The target is a VRR-NUC domain-containing protein from Rothia, and the sequence used here may cover just one domain of it.

Target sequence: MSASEIRLHNINQWTEKQFQDNVIDLAKQLGYDLIYHTHDSRRSQPGFPDLVLINSRTGRTLWRELKSAKGRIRKEQQMWIDGLKAAGHDAEVWRPEDWFSERIRNELLGKVVA

The site is mostly helical and brings together residues from near both ends of the target chain. The binder is an antibody Fv, made of a heavy and a light variable domain.

Starting design: VH: QVQLQQSGPELVKPGASVKMSCKASGYNIKFYALGWVKQRTGQGLEWIGEIFPIVDGTYYNEKFKDKATLTADKSSNTAYMQLSSLTSEDSAVYFCARGLGPSSDDYDYWGQGTTVTVSS VL: DIELTQSPASLSASVGETVTITCRASGNVNNRLAWYQQKQGKSPQLLVYKASNLADGVPSRFSGSGSGTQYSLKINSLQPEDFGSYYCQHDGSNSEPTFGGGTKLEIK

Structure prediction before any mutation:
Amino acid sequence: MSASEIRLHNINQWTEKQFQDNVIDLAKQLGYDLIYHTHDSRRSQPGFPDLVLINSRTGRTLWRELKSAKGRIRKEQQMWIDGLKAAGHDAEVWRPEDWFSERIRNELLGKVVA
Amino acid sequence: QVQLQQSGPELVKPGASVKMSCKASGYNIKFYALGWVKQRTGQGLEWIGEIFPIVDGTYYNEKFKDKATLTADKSSNTAYMQLSSLTSEDSAVYFCARGLGPSSDDYDYWGQGTTVTVSS
Amino acid sequence: DIELTQSPASLSASVGETVTITCRASGNVNNRLAWYQQKQGKSPQLLVYKASNLADGVPSRFSGSGSGTQYSLKINSLQPEDFGSYYCQHDGSNSEPTFGGGTKLEIK
């Protein structure tokens, strides 16, 4: 395996909790000052996204469902993501491979990926 | 601004070990690969290995896997390389360098180098 | 592992000339090739990544090109500050990162 394949393999071993913790830490480093994450999904509408990430200085708001590499997105979760997109919000699903590809960092920075 | 500040020169005897440091400022080492590169006087660049602290992963050039040990202390934002069983062939400048991102080792910021001299 | 062969090993050129340094890979590196400049007594500095992308702050007189196994760094209108050594590097996407043997550029 190449060095990149080894790094991707290791990142893909993250549990959803590890992945969430790392995403939150990166977002804070990149200036996201208002971060909400769901502690108890039983008290929320089914499928409500795991994270709302706000950089109040730049005005960027991201809605993100987080999944481990093999985690399944549920119908209710997909309905929330699709509905938020249709309403004009920046809503996506992130997986650990998106950390590796820089998609997560780029979306947090507001960079358009060609 | 991203900076990598390396520890000072080392004069060491054959057979000994040396541990050098690479302190990062302006970014969090947790999120980037940090590579180590050897350069003997008048010679080219030789890749030793890398550490990827987010997963505590290390990857070594086969030539150096019994020579170099890479560690990182995320709380002090500092990476380390230890060289063991030193010989005159280990006399060189050693650089640390930050990878552009998690998917490649294009090194966009370099430390100033640590000179190791193994004197007979 | 991928081996990188640079040519020429050294060259001399005058200010204002255009020079080209080549890097041949022993296998396809799929444009995952970088170029570094190292001035005497200093750390290397990234010039080009992914074959053709200039790193931040690099003058436009530098350009990278190539594909597959053949890559080039071109320096238009050489300046006195361009002397030093140049290295190509495979970025670890296909195997461990490796450096070419280097090209020493001397200004006449």
């Amino acid at each position: 395996m190449s060095a990149s394949e080894i790094r991707l393999h290791n990142i893909n071993q993250w549990t959803e909790k590890q992945f969430q913790d790392n995403v939150i830490d990166l977002a804070k480093q990149l200036g996201y000052d208002l971060i909400y994450h769901t502690h108890d999904s039983r008290r929320s509408q089914p499928g409500f996204p795991d994270l709302v990430l706000i950089n109040s200085r730049t005005g960027r708001t991201l809605w993100r469902e987080l999944k481990s590499a093999k985690g399944r997105i549920r119908k209710e979760q997909q309905m929330w993501i699709d509905g938020l997109k249709a309403a004009g919000h920046d809503a996506e699903v992130w997986r650990p491979e998106d950390w590796f590809s820089e998609r997560i960092r780029n979306e947090l920075l507001g960079k358009v990926v060609a | 601004q991203v900076q990598l500040q390396q520890s000072g020169p080392e004069l060491v005897k054959p057979g000994a070990s040396v541990k050098m440091s690479c302190k990062a400022s302006g970014y969090n080492i947790k999120f980037y690969a940090l590579g180590w590169v050897k350069q003997r006087t008048g010679q080219g660049l030789e890749w030793i290995g890398e550490i990827f602290p987010i997963v505590d992963g290390t990857y070594y050039n086969e030539k150096f896997k019994d020579k170099a040990t890479l560690t990182a202390d995320k709380s002090s934002n500092t990476a380390y390389m230890q060289l063991s069983s030193l010989t005159s062939e280990d006399s060189a400048v050693y650089f640390c360098a930050r990878g552009l991102g998690p998917s490649s080792d294009d090194y966009d910021y370099w430390g100033q180098g640590t000179t190791v001299t193994v004197s007979s | 592992d991928i081996e990188l062969t640079q040519s020429p090993a050294s060259l001399s050129a005058s200010v204002g000339e255009t020079v080209t340094i080549t890097c041949r890979a022993s296998g396809n590196v799929n444009n995952r090739l970088a170029w570094y400049q190292q001035k005497q007594g200093k750390s290397p500095q990234l010039l080009v990544y992914k074959a053709s992308n200039l790193a931040d702050g690099v003058p436009s007189r530098f350009s990278g090109s190539g594909s597959g196994t053949q890559y080039s760094l071109k320096i238009n209108s050489l300046q006195p500050e361009d002397f030093g050594s140049y290295y190509c590097q495979h970025d670890g996407s296909n195997s461990e990162p490796t450096f070419g043997g280097g090209t020493k550029l001397e200004i006449k």

Residues are numbered sequentially along each chain, not by an antibody scheme. All structures and outcomes are computed, and none has been checked by experiment.

In the starting complex, target Arg7 forms salt bridges with heavy Glu50 and Asp105. Heavy CDR-H1 and CDR-H2 cover a largely nonpolar surface that includes target Ile11, Trp14, Leu26 and Trp99. CDR-H3 reaches target Phe100 and Glu102, while light CDR-L3 meets the target's N-terminus.

## Round 1: heavy 52 and 100

Mutating heavy Phe52 to Trp and heavy Leu100 to Pro is predicted to weaken binding greatly. In the starting design, which serves as the first reference, heavy Phe52 in CDR-H2 rests against target Arg7 and Ile11, and heavy Leu100 in CDR-H3 only grazes target Glu102.

The variant cannot be placed reliably on the target. The larger indole may crowd the interface, or proline may distort CDR-H3. Neither mutation is kept.

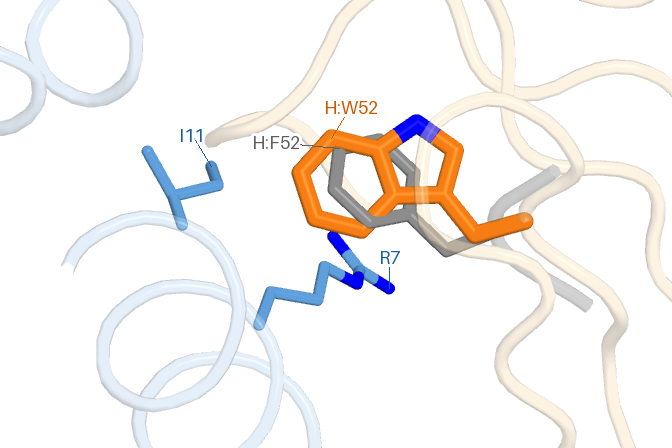
Heavy Phe52 to Trp, with the old side chain in gray, the new one in orange, and target Arg7 and Ile11 in blue. The close-ups each come from a single predicted structure, whose polar contacts are dashed; some don't hold up in repeat predictions, and the text doesn't count them.

## Round 2: heavy 102 and 103

With heavy Pro102 to Thr and heavy Ser103 to Tyr, predicted affinity falls sharply. Both original CDR-H3 residues lie against target Phe100, and their backbones hydrogen bond to target Arg7 and Ser4, respectively.

No dependable complex emerges for the variant. Removing proline's constraint while adding a bulky neighbour could reshape the loop tip. The reference stands.

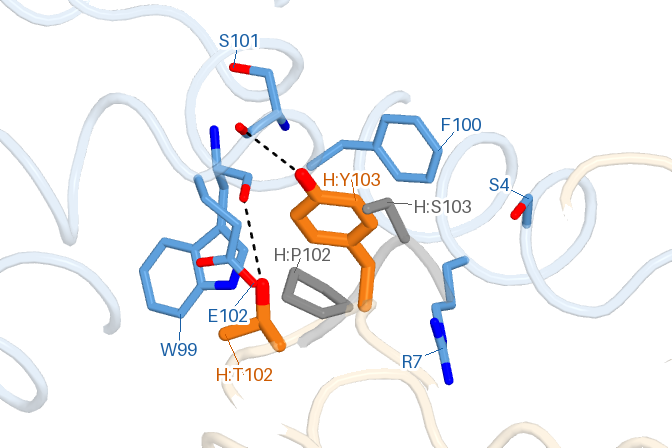
Heavy Pro102 to Thr and Ser103 to Tyr, with target Ser4, Arg7 and Trp99 through Glu102.

## Round 3: heavy 30 and 54

Heavy Lys30 to Asp with heavy Ile54 to Val leaves the design far less likely to bind, by the model. Heavy Lys30 in CDR-H1 forms a salt bridge with target Asp25 and a hydrogen bond with target Asn22. Heavy Ile54 in CDR-H2 sits against target Trp14, Asn22 and Trp99.

The variant's position is uncertain. An acid facing target Asp25 is a plausible source of repulsion, though the shorter valine could also contribute. Both mutations are dropped.

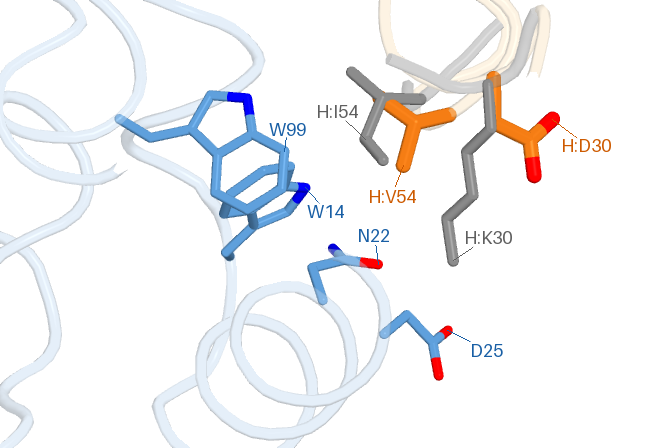
Heavy Lys30 to Asp and Ile54 to Val, laid onto the reference pose, with target Trp14, Asn22, Asp25 and Trp99.

## Round 4: heavy 31 and 50

Changing heavy Phe31 to Ser and heavy Glu50 to Gln brings a large fall in predicted affinity. The ring of heavy Phe31 spans target Asp25, Leu26, Gln29 and Trp99, a surface serine is too small to cover. Glutamine resembles glutamate in shape but lacks the charge that pairs with target Arg7.

Either loss could explain why the model finds no convincing placement. The starting design remains the reference.

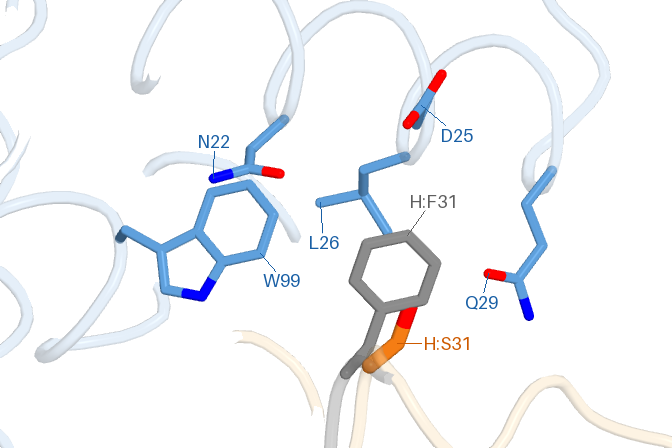
Heavy Phe31 to Ser, laid onto the reference pose, with target Asn22, Asp25, Leu26, Gln29 and Trp99.

## Round 5: heavy 102 and light 96

Heavy Pro102 to Tyr together with light Glu96 to Pro is predicted to strengthen binding. The tyrosine retains the backbone hydrogen bond to target Arg7 and the contact with target Phe100, and extends packing to target Arg7, Ile11 and Trp99. Heavy Tyr102 and Ser103 both gain hydrogen bonds to target Glu102, although heavy Ser103 loses its bond to target Ser4.

The aromatic ring probably covers this nonpolar patch more fully than proline does. Light position 96 has no lasting target contact before or after, but it could influence the shape of CDR-L3. Both mutations enter the reference.

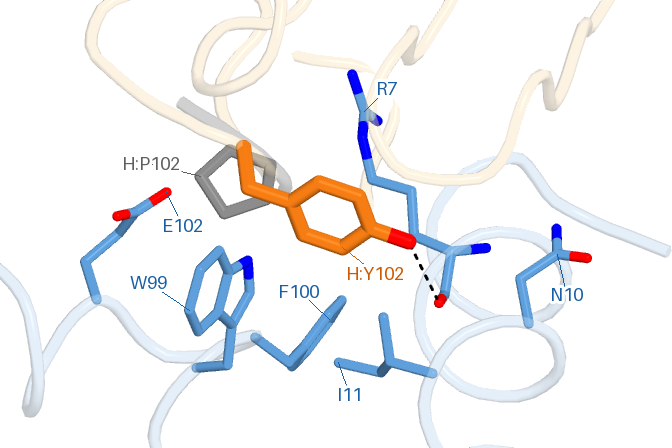
Heavy Pro102 to Tyr among target Arg7, Asn10, Ile11, Trp99, Phe100 and Glu102.

## Round 6: heavy 101 and light 93

After heavy Gly101 to Ser and light Ser93 to Lys, predicted affinity rises. The glycine only brushes target Glu102 and Arg105, whereas heavy Ser101 settles against that glutamate. Light position 93 trades a backbone hydrogen bond to target Ser4 for packing against target Glu5.

A positive charge beside that acid may help, although no salt bridge appears. Elsewhere, heavy Ala33 gains contact with target Arg7, and heavy Tyr59 bonds to the backbone of target Met1. The two mutations cannot be judged separately, and both carry forward.

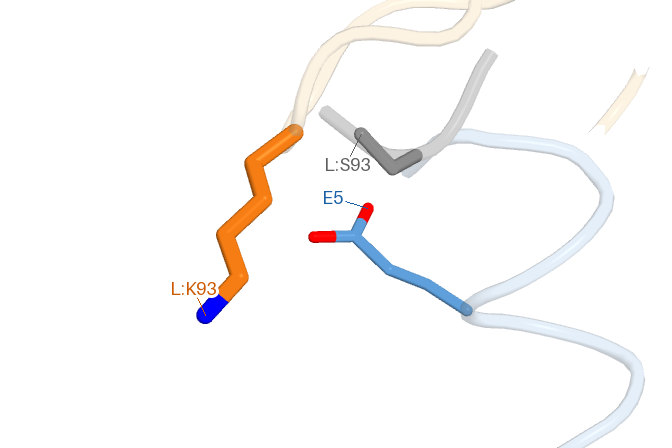
Light Ser93 to Lys beside target Glu5, with the old binder laid onto the new pose.

## Round 7: heavy 31 and 52

Heavy Phe31 to Val and heavy Phe52 to Gly make binding much less likely, by the model. In the reference, heavy Phe31 still covers the patch around target Leu26 and Trp99, and heavy Phe52 leans on target Ile6 and Arg7.

The variant yields no trustworthy arrangement. Removing both rings presumably takes away too much packing, and glycine may also loosen CDR-H2. The reference is unchanged.

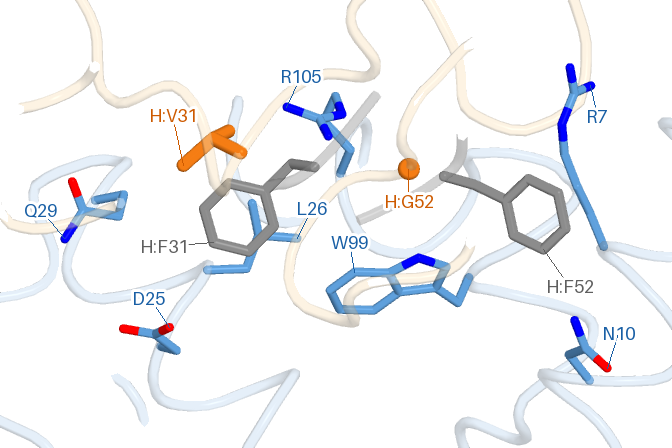
Heavy Phe31 to Val and Phe52 to Gly, with target Arg7, Asn10, Asp25, Leu26, Gln29, Trp99 and Arg105.

## Round 8: heavy 33

On its own, heavy Ala33 to Pro is predicted to strengthen binding. This CDR-H1 position touches target Arg7 with either side chain. Heavy Ile54 and Val55 now reach target Ile11, and light Pro97 meets target Ala3, while CDR-H3 gives up backbone hydrogen bonds to target Phe100 and Glu102.

The gain belongs to the proline, but these mixed contact changes do not clearly explain it. It may steady the loop in a useful shape. Heavy Pro33 joins the reference.

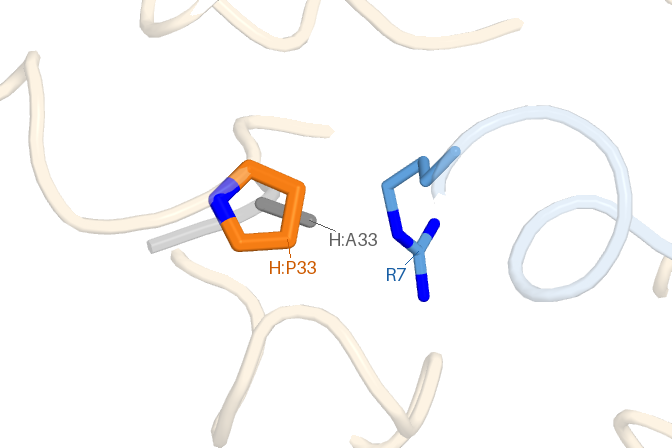
Heavy Ala33 to Pro next to target Arg7.

## Round 9: heavy 54 and 102

With heavy Ile54 to Leu and heavy Tyr102 to Gln, predicted affinity drops steeply. Leucine stays on target Trp14 and Trp99 but loses target Ile11 and Asn22. Glutamine still makes backbone hydrogen bonds and touches target Trp99 and Phe100, but lacks the ring's packing against target Arg7 and Ile11.

Heavy Val55 also leaves target Ile11, so poorer burial of that hydrophobic residue is a likely cost. Neither mutation is retained.

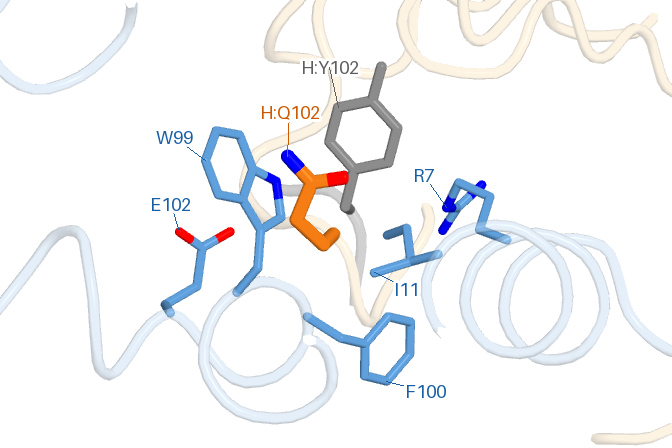
Heavy Tyr102 to Gln, with target Arg7, Ile11, Trp99, Phe100 and Glu102.

## Round 10: heavy 31 and 32

Heavy Phe31 to Ser combined with heavy Tyr32 to Met is predicted to weaken binding severely. In the reference, both residues hydrogen bond to target Arg105, the phenylalanine through its backbone. The tyrosine also lies against that arginine, while the phenylalanine covers target Asp25, Leu26, Gln29 and Trp99.

Neither replacement holds a consistent contact with the target. New interactions from heavy Glu50 and Asp105 near the target's N-terminus apparently cannot compensate, and the pair is discarded.

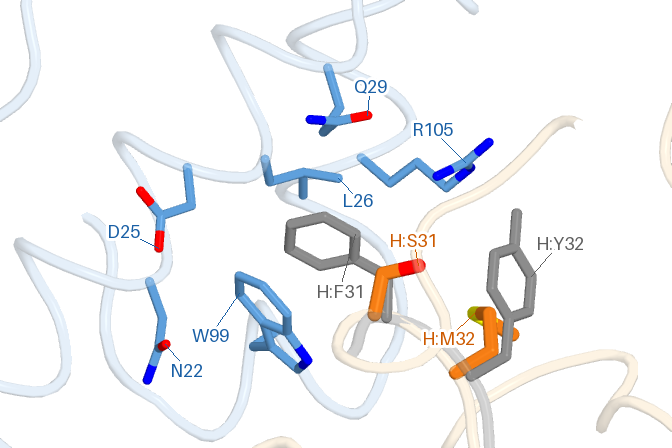
Heavy Phe31 to Ser and Tyr32 to Met, with target Asn22, Asp25, Leu26, Gln29, Trp99 and Arg105.

## Round 11: heavy 52 and light 94

Mutating heavy Phe52 to Thr and light Asn94 to Gly makes the design more likely to bind, by the model. Threonine keeps contact with target Arg7 but gives up target Ile6 and Asn10. Light Gly94 preserves the backbone hydrogen bond to target Glu5, which needs no side chain.

Heavy Glu50 regains target Ala3, and heavy Tyr102 recovers its backbone bond to target Glu102, but heavy Lys30 loses its bond to target Asn22. The contacts give no clear explanation, though smaller residues may let the loops settle more comfortably. This variant becomes the reference.

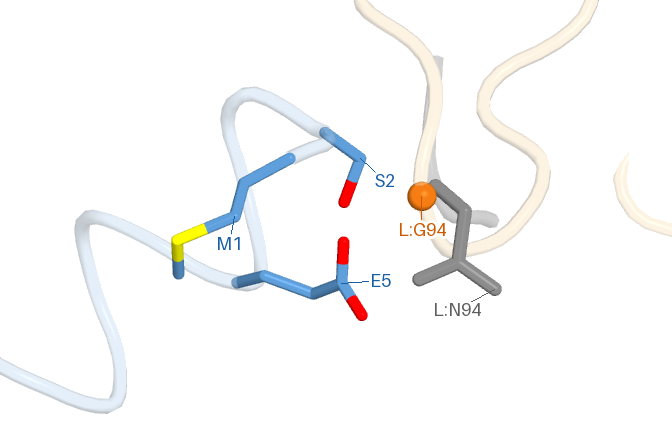
Light Asn94 to Gly near target Met1, Ser2 and Glu5.

## Round 12: heavy 54 and 103

After heavy Ile54 to Trp and heavy Ser103 to Tyr, predicted affinity falls a long way. Tryptophan reaches target Arg7 and Ile11 but leaves target Asn22, and heavy Val55 loses target Ile11. Tyrosine spreads over target Phe100, Ser101 and Glu102 without serine's backbone-to-backbone bond to the phenylalanine.

The hydrogen bond from heavy Tyr32 to target Arg105 also disappears. The added bulk seems to create contacts at the expense of the existing fit. The reference stays.

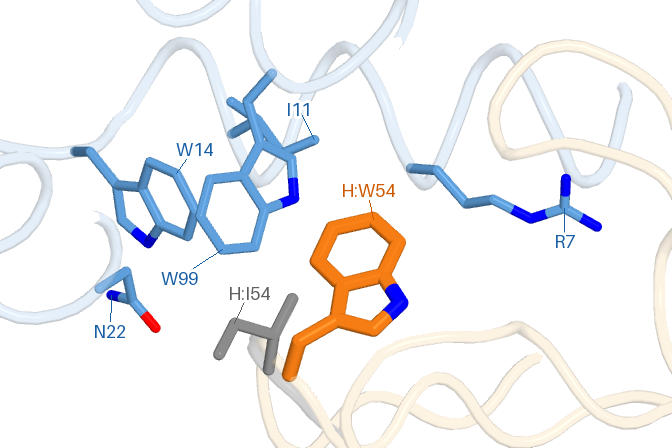
Heavy Ile54 to Trp among target Arg7, Ile11, Trp14, Asn22 and Trp99.

## Round 13: heavy 32 and light 93

Heavy Tyr32 to Asn with light Lys93 to Ser is predicted to weaken binding greatly. Asparagine scarcely reaches target Arg105, where tyrosine provides both packing and a hydrogen bond. Heavy Asn28 also loses its bond to target Gln29, suggesting a looser CDR-H1.

Light Ser93 hydrogen bonds to target Glu5 but lacks lysine's packing and charge, so either mutation could be costly. Neither carries forward.

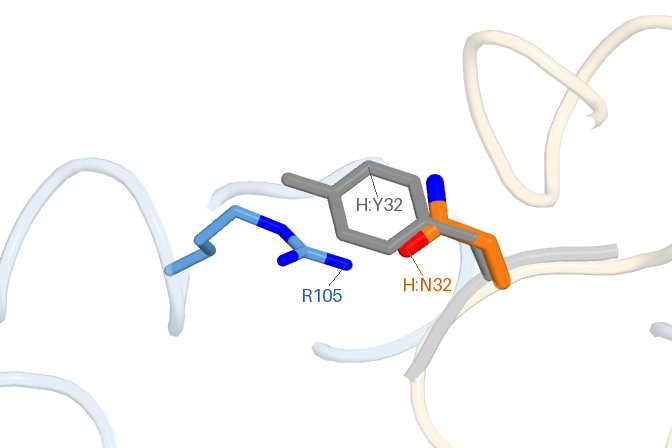
Heavy Tyr32 to Asn beside target Arg105.

## Round 14: heavy 105

The single mutation heavy Asp105 to Tyr causes a large drop in predicted affinity. This CDR-H3 aspartate forms a salt bridge with target Arg7 and hydrogen bonds to the backbone of target Ala3 and Ser4. A small carboxylate suits the start of a helix, where backbone amides are exposed.

Tyrosine loses these interactions and only skims target Ser4, and heavy Trp47 and Glu50 come away from target Ala3. Light Asp91 picks up bonds to the same stretch of target backbone, apparently without making up the difference. The reference keeps its aspartate.

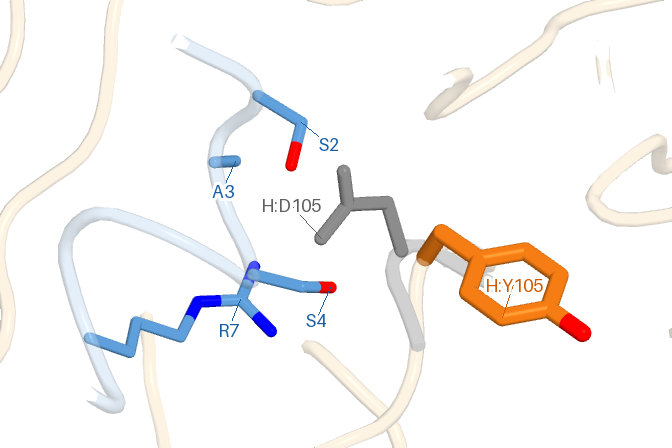
Heavy Asp105 to Tyr, with target Ser2, Ala3, Ser4 and Arg7.

## Round 15: heavy 54 and light 95

Heavy Ile54 to Val and light Ser95 to Asp leave predicted affinity about the same. Valine, branched near the backbone like isoleucine, keeps the contacts with target Trp14, Asn22 and Trp99. Light position 95 remains at the fringe, beside target Met1 and Ser2.

This tolerance points to heavy Lys30 to Asp as the likelier cause of the loss in round 3, although the surrounding sequence differs. The reference is retained.

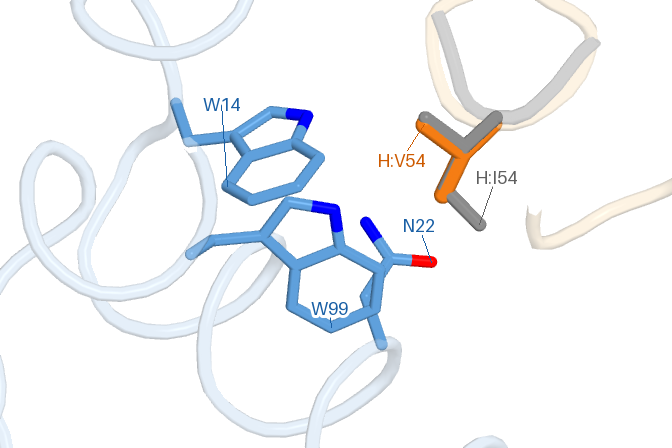
Heavy Ile54 to Val, with target Trp14, Asn22 and Trp99.

## The final design and the target's preferences

The best design is the reference from round 11, which is predicted to bind far better than the start. It carries heavy Ala33 to Pro, Phe52 to Thr, Gly101 to Ser and Pro102 to Tyr, plus light Ser93 to Lys, Asn94 to Gly and Glu96 to Pro.

Final design: VH: QVQLQQSGPELVKPGASVKMSCKASGYNIKFYPLGWVKQRTGQGLEWIGEITPIVDGTYYNEKFKDKATLTADKSSNTAYMQLSSLTSEDSAVYFCARGLSYSSDDYDYWGQGTTVTVSS VL: DIELTQSPASLSASVGETVTITCRASGNVNNRLAWYQQKQGKSPQLLVYKASNLADGVPSRFSGSGSGTQYSLKINSLQPEDFGSYYCQHDGKGSPPTFGGGTKLEIK

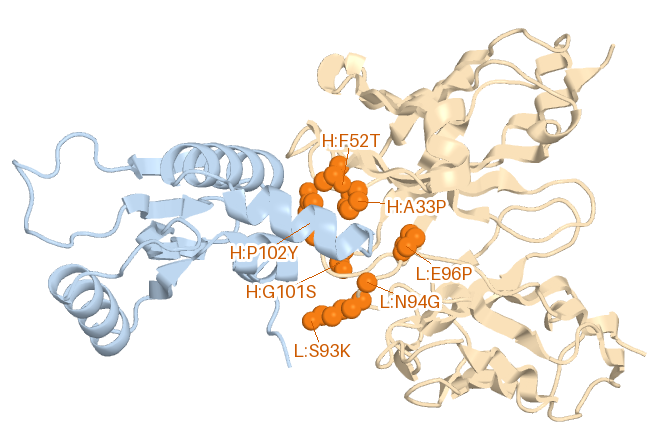
The whole final complex, with the target in pale blue, the binder in pale orange, and side chains that differ from the start as orange spheres.

The predictions favor acids at heavy 50 and 105 to pair with target Arg7, with the clearest evidence for heavy Asp105. They also favor aromatic rings at heavy 31 over target Leu26 and Trp99, at heavy 32 against target Arg105, and at heavy 102 across target Ile11, Trp99 and Phe100. Isoleucine or valine suits heavy 54, and lysines at heavy 30 and light 93 complement target Asp25 and Glu5.

Around these contacts, the model prefers proline at heavy 33 and does well with compact residues at heavy 52, 101 and 103 and light 94. The changes to avoid are removing the CDR-H1 rings, neutralizing the acids around target Arg7, placing an acid opposite target Asp25, and crowding heavy 52, 54 or 103 with larger rings. Most of these preferences are inferred from paired mutations, since only heavy 33 and 105 are tested alone.